The target was a YorD domain-containing protein of bacteriophage SP-beta, from Bacillus.

Target sequence: MKWIYKYDGKFNYLPGEEIEIEEEADIPKGYTDVRPQDGLYNGKYNEEKRAWYESATQAYIDSLQPKPLPPSEIDLLKHQNADLLQQLAESEKRVEEQSKTISELIMLLNEKEVI

Starting antibody Fv (heavy chain HC and light chain LC, each numbered sequentially): VH: QVQLQQSDAELVKPGASVKISCKASGYTYTDPYMHWVKQKPEQGLEWIGYIRLSNGDTKYNEKFKGKATLTADKSSSTAYMQLNSLTSEDSAVYFCKMISPIYWGQGTTLTVSS VL: DIVMTQSQKFMSTSLGNRVSVTCKASQNVDDVLAWFQQKPGQSPKTLIYSATLRHSGVPDRFTGSGSGTDFTLTINNVQSEDLAEYFCQQSKNDPQTFGGGTKLEIK

Structure prediction before any mutation:
């Protein structure tokens, strides 16, 4: 027994229309034994290549941006900690750069005997 | 918008069983497959298997046959994974995942402690 | 089983740089490969599917390339929020398998 996957007259995948047939049975018109790959938004079947491809545009895909799940308290705290650690690292780099700039200015003023 | 909501963290003793749930919501159509993935620190990610929500058909990674049992309730769009004969090796975070398109649940932490 | 190898466990870069994370399959997986981002304590987020296609809401600075056995995730103009672990997954053959991950640090 094997699963076969249905597509319509425009070759669009029809999920939930899969049927099981004998391994050696002829595949009916409008079906394929090629499994659609993971991740497809709007799968289309190419009969010549015997392959599924993505027919959704990137604009359509981007319009489907998922709404975040409500985080657990622990998830929220972990997210906040990661953000704070990144902010701290950036602030420490900025302070180090400012300190170097100040040191260079002091050295330049020293060279000109101003200070 | 698609959401996969998993059941809460579990703390259990060795030899017990646990049943983790994954409820799908926000679809205008049914994703036919729900996958399960195990994640241990430093050991990475392992695919456990899948269940087809429409009819309950399953496929398992041989490593997890006898350990995991996948079931589904189509009317509530909820998949379940039961883990049996728990040992410390089963302590991990378990994820459910849909594949058309790919969405992950938030994870369920299982701790097996004597 | 198909072994997915990410040879670089750790990478460091600076903001604005370009980095490339590699993934090698032990057998041909065609384009049936996904890339995920995972931050500490969070579930994975899908970046790329079918080797090269961006998932919903993923910035275009993330690009995937390759087919067959050699795959690359490229992050252009690295941002501070890109601090994460990145891993690949093949789903061409069962059992589906994952790469070991690459941790990206931002200097």
């Amino acid at each position: 027994m094997k699963w076969i996957y249905k597509y319509d007259g425009k070759f669009n995948y029809l999920p939930g229309e899969e049927i099981e047939i004998e391994e050696e049975a002829d595949i009916p018109k409008g079906y394929t034994d090629v499994r659609p790959q993971d991740g497809l938004y709007n799968g289309k079947y190419n009969e010549e290549k015997r392959a599924w491809y993505e027919s959704a545009t990137q604009a359509y895909i981007d319009s489907l941006q998922p709404k975040p799940l409500p985080p657990s308290e622990i998830d929220l705290l972990k997210h906040q900690n990661a953000d704070l650690l990144q902010q701290l690292a950036e602030s420490e780099k900025r302070v180090e750069e400012q300190s170097k700039t100040i040191s260079e200015l002091i050295m330049l003023l020293n060279e000109k005997e101003v200070i | 918008q698609v959401q996969l909501q998993q059941s809460d963290a579990e703390l259990v003793k060795p030899g017990a069983s646990v049943k983790i749930s994954c409820k799908a919501s926000g679809y205008t159509y049914t994703d036919p497959y729900m996958h399960w993935v195990k994640q241990k620190p430093e050991q990475g990610l392992e695919w456990i298997g899948y269940i087809r929500l429409s009819n309950g058909d399953t496929k398992y990674n041989e490593k997890f046959k006898g350990k995991a049992t996948l079931t589904a309730d189509k009317s509530s769009s909820t998949a379940y994974m039961q883990l049996n004969s728990l040992t410390s090796e089963d302590s991990a975070v378990y994820f459910c995942k849909m594949i058309s398109p790919i969405y992950w649940g938030q994870g369920t932490t299982l701790t097996v402690s004597s | 089983d198909i072994v997915m190898t990410q040879s670089q466990k750790f990478m460091s870069t600076s903001l604005g740089n370009r980095v490339s994370v590699t993934c090698k399959a032990s057998q041909n997986v065609d384009d049936v490969l996904a890339w995920f981002q995972q931050k500490p304590g969070q579930s994975p987020k899908t970046l790329i599917y079918s080797a090269t296609l961006r998932h919903s809401g993923v910035p275009d600075r993330f690009t995937g390339s390759g087919s067959g056995t050699d795959f690359t995730l490229t992050i252009n103009n690295v941002q501070s929020e890109d601090l994460a672990e990145y891993f690949c997954q093949q789903s061409k053959n069962d059992p589906q398998t994952f790469g070991g991950g690459t941790k990206l640090e931002i200097k």

Nothing was measured at the bench; every structure and outcome here is a computational prediction.

## Mutant 1

The HC Pro101Tyr + LC Gln96Lys mutant was predicted to bind worse than the start. Neither it nor the start could be placed reliably on the target, so no contacts explained these CDR-H3 and CDR-L3 substitutions. The start remained the working design.

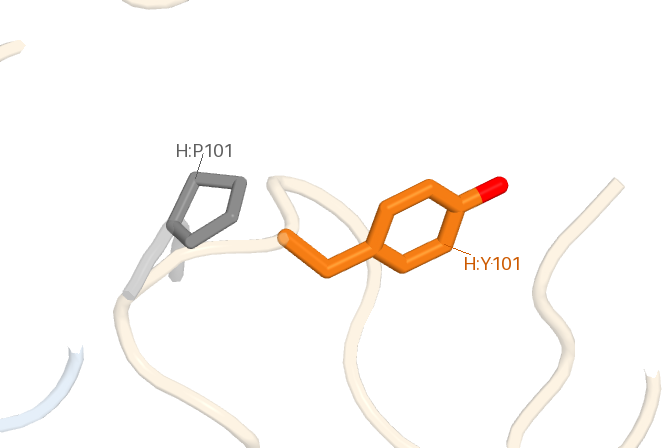
HC Pro101Tyr, with the old side chain gray and the new orange; target residues, blue in close-ups, are too distant to appear. The close-ups each come from a single predicted structure, whose polar contacts are dashed; only those that persist from model to model count as bonds in the text.

## Mutant 2

With LC Tyr49Arg + LC Ser56Ala, predicted binding worsened. A framework aromatic became a cation and CDR-L2 lost a hydroxyl, but the binding mode stayed undefined and offered no explanation.

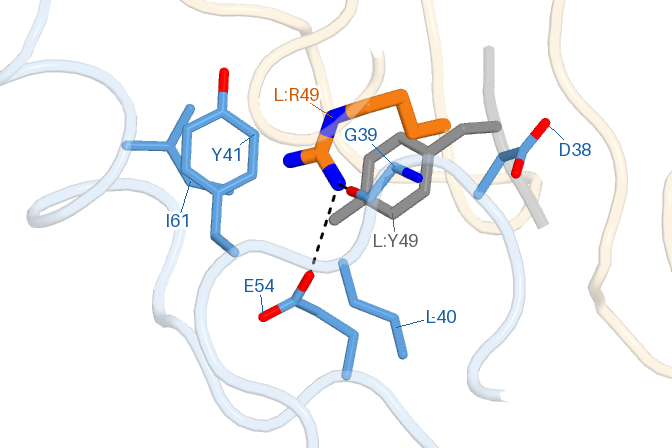
LC Tyr49Arg with target Asp38 to Tyr41, Glu54 and Ile61.

## Mutant 3

For HC Tyr33Phe + HC Ile99Ser, the computed verdict was a gain, and a credible complex emerged. HC Phe33 in CDR-H1 lay against target Arg35, while HC Ser99 in CDR-H3 formed a main-chain hydrogen bond with target Gly39. Removing branched bulk may have let the backbones meet, although neither substitution was tested alone. This became the working design.

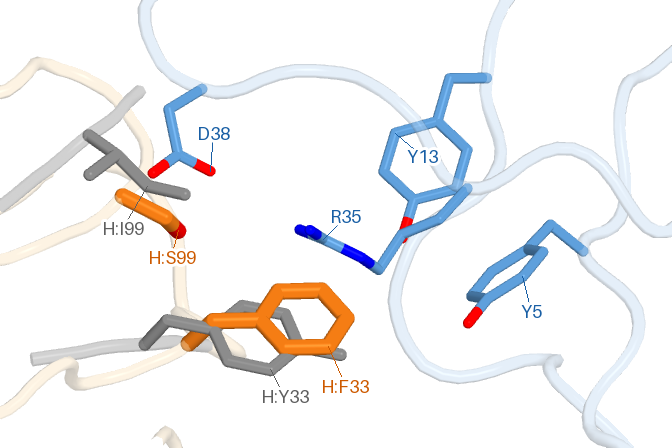
HC Tyr33Phe + HC Ile99Ser with target Tyr5, Tyr13, Arg35 and Asp38.

## Mutant 4

HC Tyr29Lys + LC Asp94Ser left the binder with a far weaker predicted hold and no dependable placement. HC Tyr29 had rested on target Pro15, and LC Asp94 in CDR-L3 had formed a salt bridge with target Arg35. Losing either the ring or the charge could have been responsible.

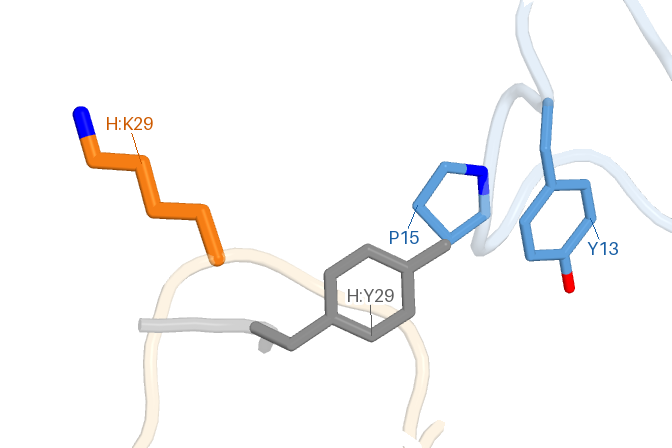
HC Tyr29Lys laid onto the earlier pose, with target Tyr13 and Pro15.

## Mutant 5

The model suggested that HC Ser100His + LC Tyr49Trp loosened binding, leaving the orientation uncertain. HC Ser100 had hydrogen-bonded to the backbone of target Gly39. LC Tyr49 had covered target Gly39 to Tyr41 and hydrogen-bonded to Glu54. Two larger side chains at the same loop may have fitted poorly.

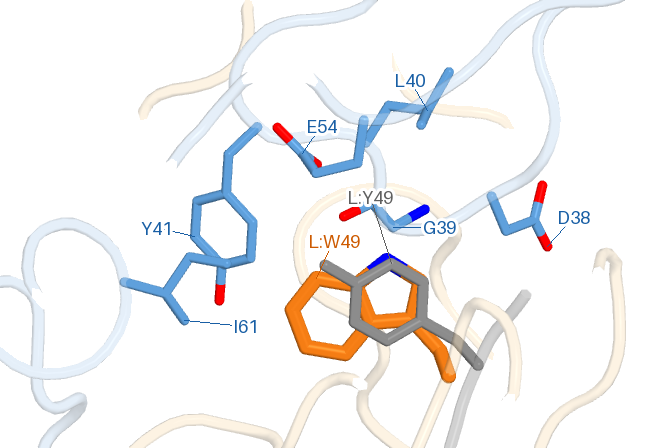
LC Tyr49Trp with target Asp38 to Tyr41, Glu54 and Ile61.

## Mutant 6

HC Asp31Pro + HC Ser99Asp was predicted to weaken binding. Proline gave up the CDR-H1 hydrogen bond to the backbone of target Gly16. HC Asp99 kept the main-chain bond to Gly39 but set a negative charge beside target Asp38, a likely repulsion. The binder shifted, and hydrogen bonds from HC His35 to Asp38 and HC Ser100 to Gly39 disappeared.

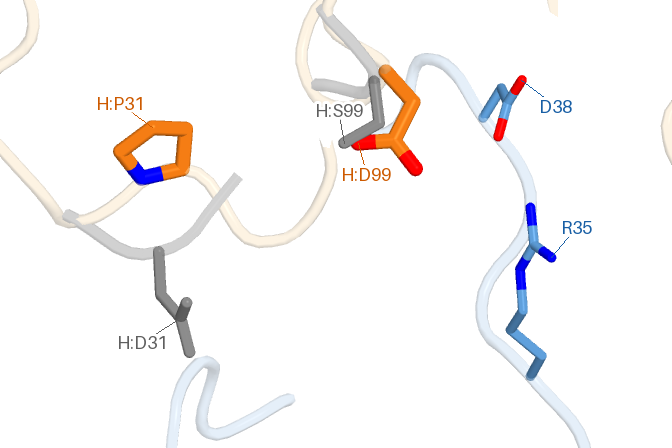
HC Asp31Pro + HC Ser99Asp with target Arg35 and Asp38.

## Mutant 7

The HC Tyr50Lys + LC Asp31Arg mutant bound worse in the model. In CDR-H2, a ring lying against target Arg35 became a positive charge near it, probably an unfavorable exchange. LC Asp31 had only grazed target Gln37, and arginine found no lasting partner. New contacts in the shifted complex did not compensate.

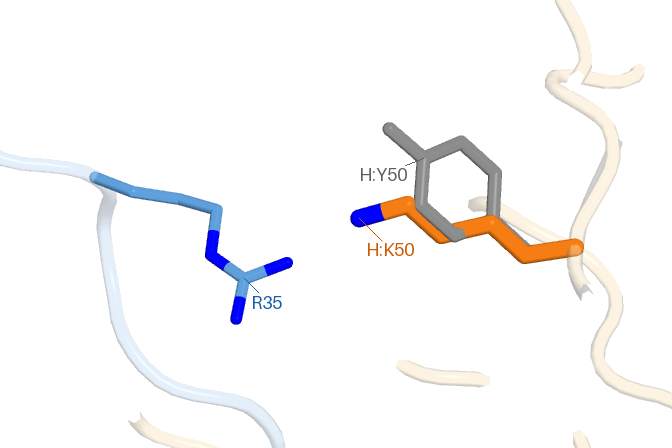
HC Tyr50Lys with target Arg35.

## Mutant 8

With LC Ser50Phe + LC His55Tyr, predicted binding held about level, and the working design stayed. In CDR-L2, phenylalanine made fuller contact with target Gln37 and Leu40, while tyrosine traded a hydrogen bond to target Tyr41 for packing on Gly39 and Tyr41. The binder moved and lost other contacts along this loop, perhaps cancelling any benefit.

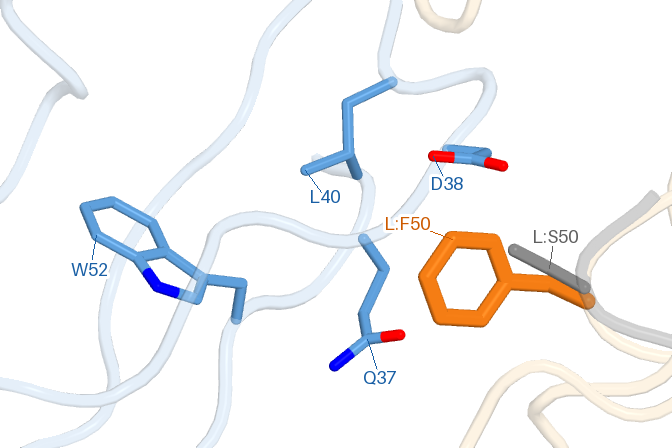
LC Ser50Phe with target Gln37, Asp38, Leu40 and Trp52.

## Mutant 9

For HC Arg52Tyr + HC Asp57Asn, the computed verdict was neutral, and neither was kept. HC Arg52 had a salt bridge to target Glu18 and a hydrogen bond to Tyr13; tyrosine instead hydrogen-bonded to Glu18 and the Gly16 backbone. HC Asn57 still touched target Trp3 but lacked aspartate's hydrogen bond to it. CDR-H2 appeared to tolerate more than one polar arrangement.

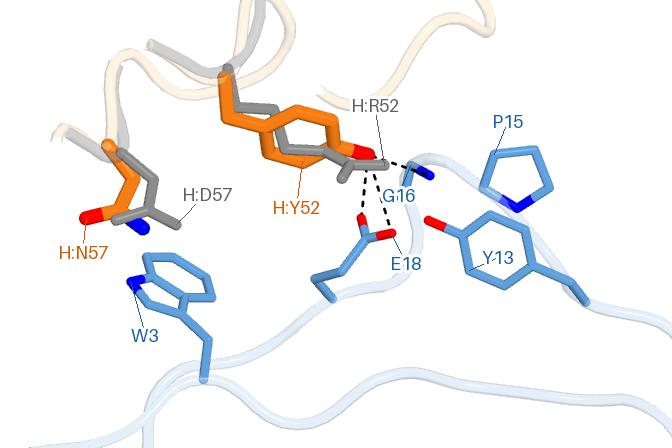
HC Arg52Tyr + HC Asp57Asn with target Trp3, Tyr13, Pro15, Gly16 and Glu18.

## Mutant 10

HC Ser99Arg + HC Ser100Ala left predicted binding less tight. Arginine kept the bond to target Gly39 and reached the Pro36 backbone, but formed no salt bridge with Asp38. Alanine lost serine's hydrogen bond and only brushed target Gly39 and Leu40. The binder shifted and HC His35 again lost its bond to Asp38, suggesting that a long side chain at HC 99 disturbed the fit.

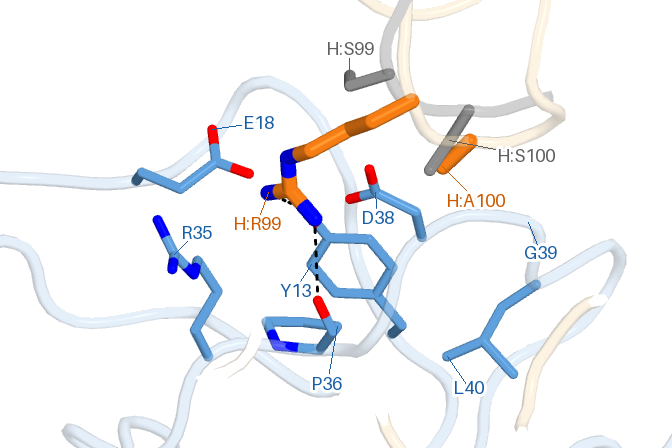
HC Ser99Arg + HC Ser100Ala with nearby target residues, including Pro36 and Asp38 to Leu40.

## Mutant 11

Modeling suggested that HC Asp57Trp + LC Ser91Phe loosened binding sharply, with no reliable complex remaining. HC Asp57 had hydrogen-bonded to target Trp3, and LC Ser91 had lightly touched target Arg35 and Asp38. Either site may have lacked room for an aromatic ring.

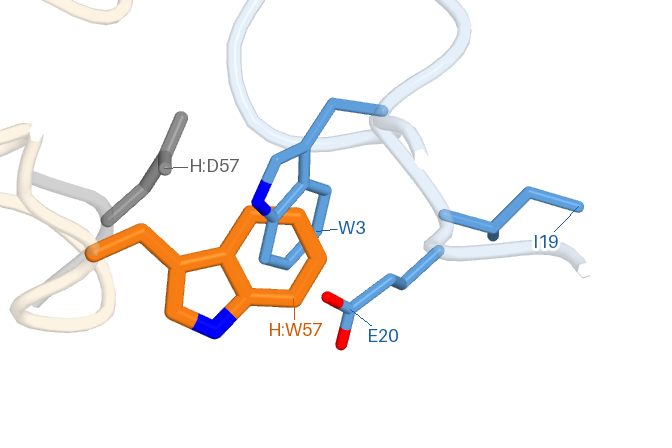
HC Asp57Trp laid onto the earlier pose, with target Trp3, Ile19 and Glu20.

## Mutant 12

HC Tyr103Trp + LC Tyr49Leu was predicted to strengthen binding and became the working design. Neither residue at HC 103 touched the target steadily, and leucine kept only the target Gly39 contact from tyrosine's broad footprint. LC Gln96 gained a hydrogen bond to target Asp38 and LC Leu53 met Ile61, but other contacts vanished. The contacts did not clearly explain the gain.

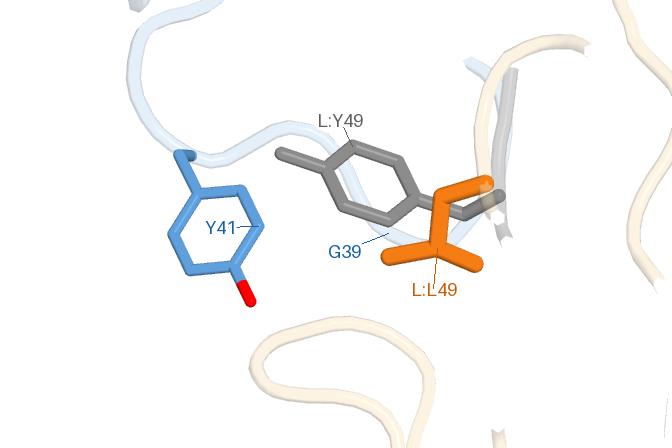
LC Tyr49Leu with target Gly39 and Tyr41.

## Mutant 13

The HC Asn55Trp + LC Arg54Lys mutant was predicted to bind worse. Tryptophan contacted target Trp3, as asparagine had. Lysine kept a main-chain hydrogen bond to target Gln58 and exchanged packing there for a salt bridge with Asp62. However, HC Arg52 lost its hydrogen bond to target Tyr13, possibly displaced by the nearby indole.

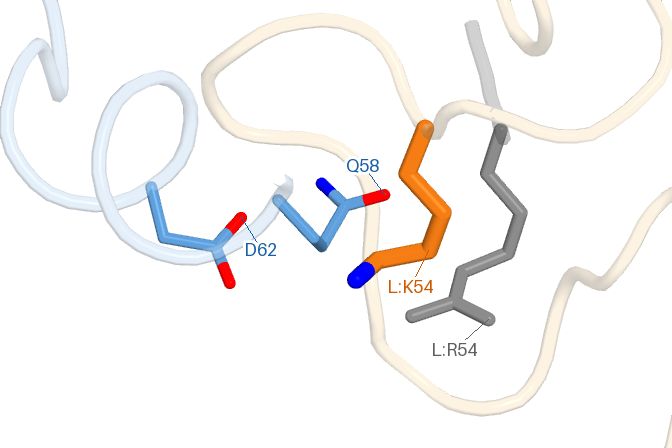
LC Arg54Lys with target Gln58 and Asp62.

## Mutant 14

With HC Asp57Ser + HC Ser99Ala, computed binding worsened. Both positions kept their contacts, HC 57 with target Trp3 and HC 99 with Asp38 and Gly39. The only visible loss was again the bond from HC Arg52 to target Tyr13. Smallness alone at HC 99 did not ensure a favorable result.

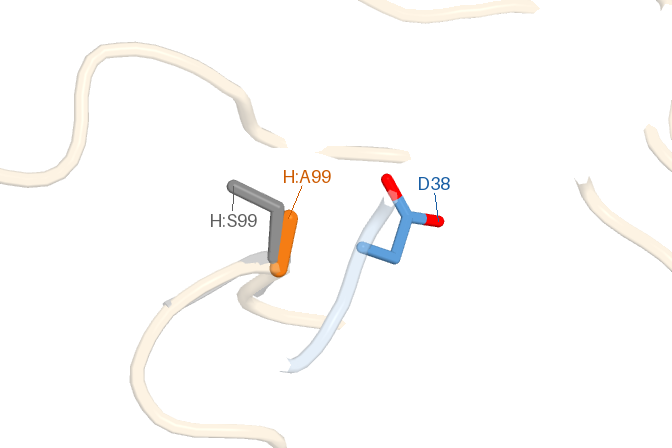
HC Ser99Ala with target Asp38.

## Mutant 15

For LC Ser56Thr + LC Asp94Ser, the predicted verdict was a large loss, and the complex became undefined. LC Ser56 had bonded to target Tyr41 through its backbone, which threonine could in principle also do. Both mutants carrying LC Asp94Ser thus fared very poorly, pointing to the salt bridge with target Arg35, though that substitution was never isolated.

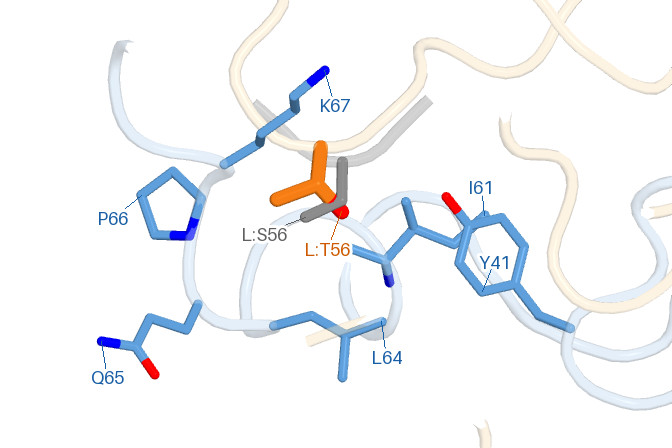
LC Ser56Thr laid onto the earlier pose, with target Tyr41, Ile61 and Leu64 to Lys67.

## Mutant 16

HC Asp57Asn + LC Leu53Phe left the binder with a tighter predicted hold, in a different orientation, and was carried forward. HC Asn57 stayed against target Trp3 and added a hydrogen bond to Glu18, a partner that suits an amide better than a carboxylate. Phenylalanine lost leucine's contacts with target Glu54 and Ile61. HC Asp57Asn had been part of a neutral pair in mutant 9, so any benefit may have depended on context.

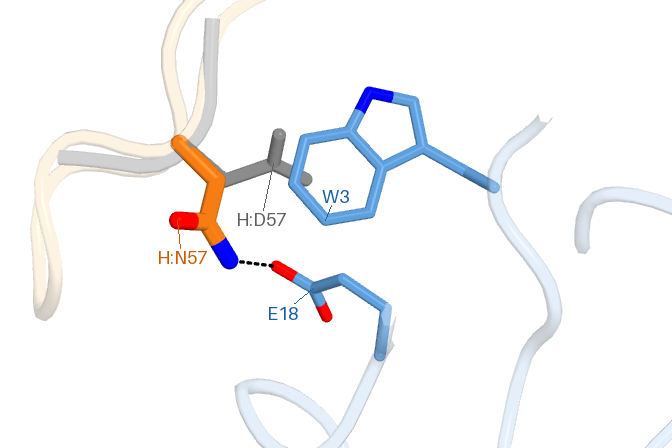
HC Asp57Asn with target Trp3 and Glu18.

## Mutant 17

The model suggested that HC Tyr50Phe + HC Ser100Ile tightened binding, and both were kept. Phenylalanine stayed against target Arg35 while giving up a hydrogen bond to Tyr5. Isoleucine replaced serine's bonds to the target Gly39 and Leu40 backbone with packing across Gly39, Leu40 and Tyr41. Nonpolar burial plausibly outweighed the lost bonds and HC Tyr29's lost contacts with target Tyr41 and Leu64.

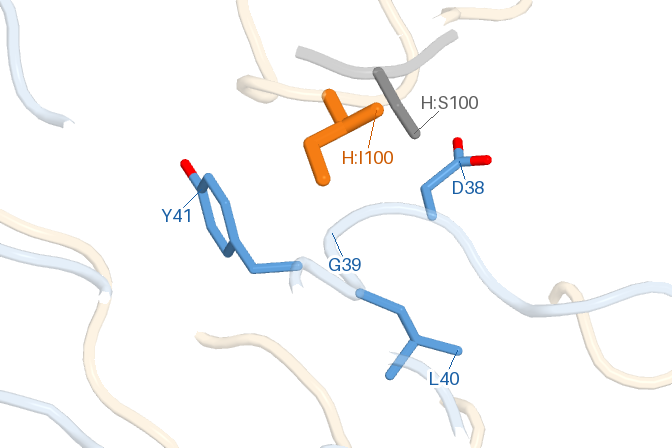
HC Ser100Ile with target Asp38 to Tyr41.

## What the predictions favored

Mutant 17 was the best design overall, predicted to bind far better than the start, with a confidently modeled interface. It carried HC Tyr33Phe + Tyr50Phe + Asp57Asn + Ile99Ser + Ser100Ile + Tyr103Trp and LC Tyr49Leu + Leu53Phe.

Final sequence: VH: QVQLQQSDAELVKPGASVKISCKASGYTYTDPFMHWVKQKPEQGLEWIGFIRLSNGNTKYNEKFKGKATLTADKSSSTAYMQLNSLTSEDSAVYFCKMSIPIWWGQGTTLTVSS VL: DIVMTQSQKFMSTSLGNRVSVTCKASQNVDDVLAWFQQKPGQSPKTLILSATFRHSGVPDRFTGSGSGTDFTLTINNVQSEDLAEYFCQQSKNDPQTFGGGTKLEIK

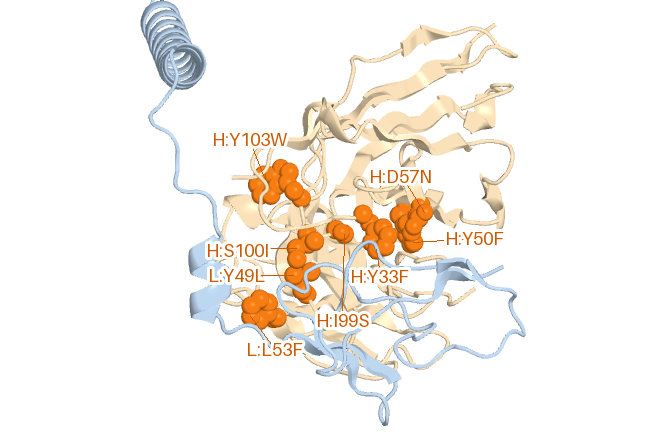
The final complex, with the target pale blue, the binder pale orange and side chains that differ from the start as orange spheres.

The modeled interface centered on the target loop from Arg35 to Tyr41. At Arg35, the predictions favored an acid at LC 94 and an aromatic ring at HC 50, with the LC Ser91 backbone adding a hydrogen bond. Target Asp38 took a salt bridge from HC Lys97 and a hydrogen bond from HC His35. Serine was preferred at HC 99, where the backbone paired with target Gly39, and aliphatic HC Ile100 and HC Ile102 covered the loop.

At a second patch, target Glu18 was met by a cation and neutral amides: HC Arg52, Asn55 and Asn57. HC Arg52 also bonded to target Tyr13, while HC 57 to 59 engaged Trp3.

Because substitutions came in pairs, individual preferences remained inferences. The predictions argued against removing LC Asp94, placing like charges beside target Arg35 or Asp38, lengthening HC 99, or putting bulky aromatics at HC 55, HC 57 or LC 91.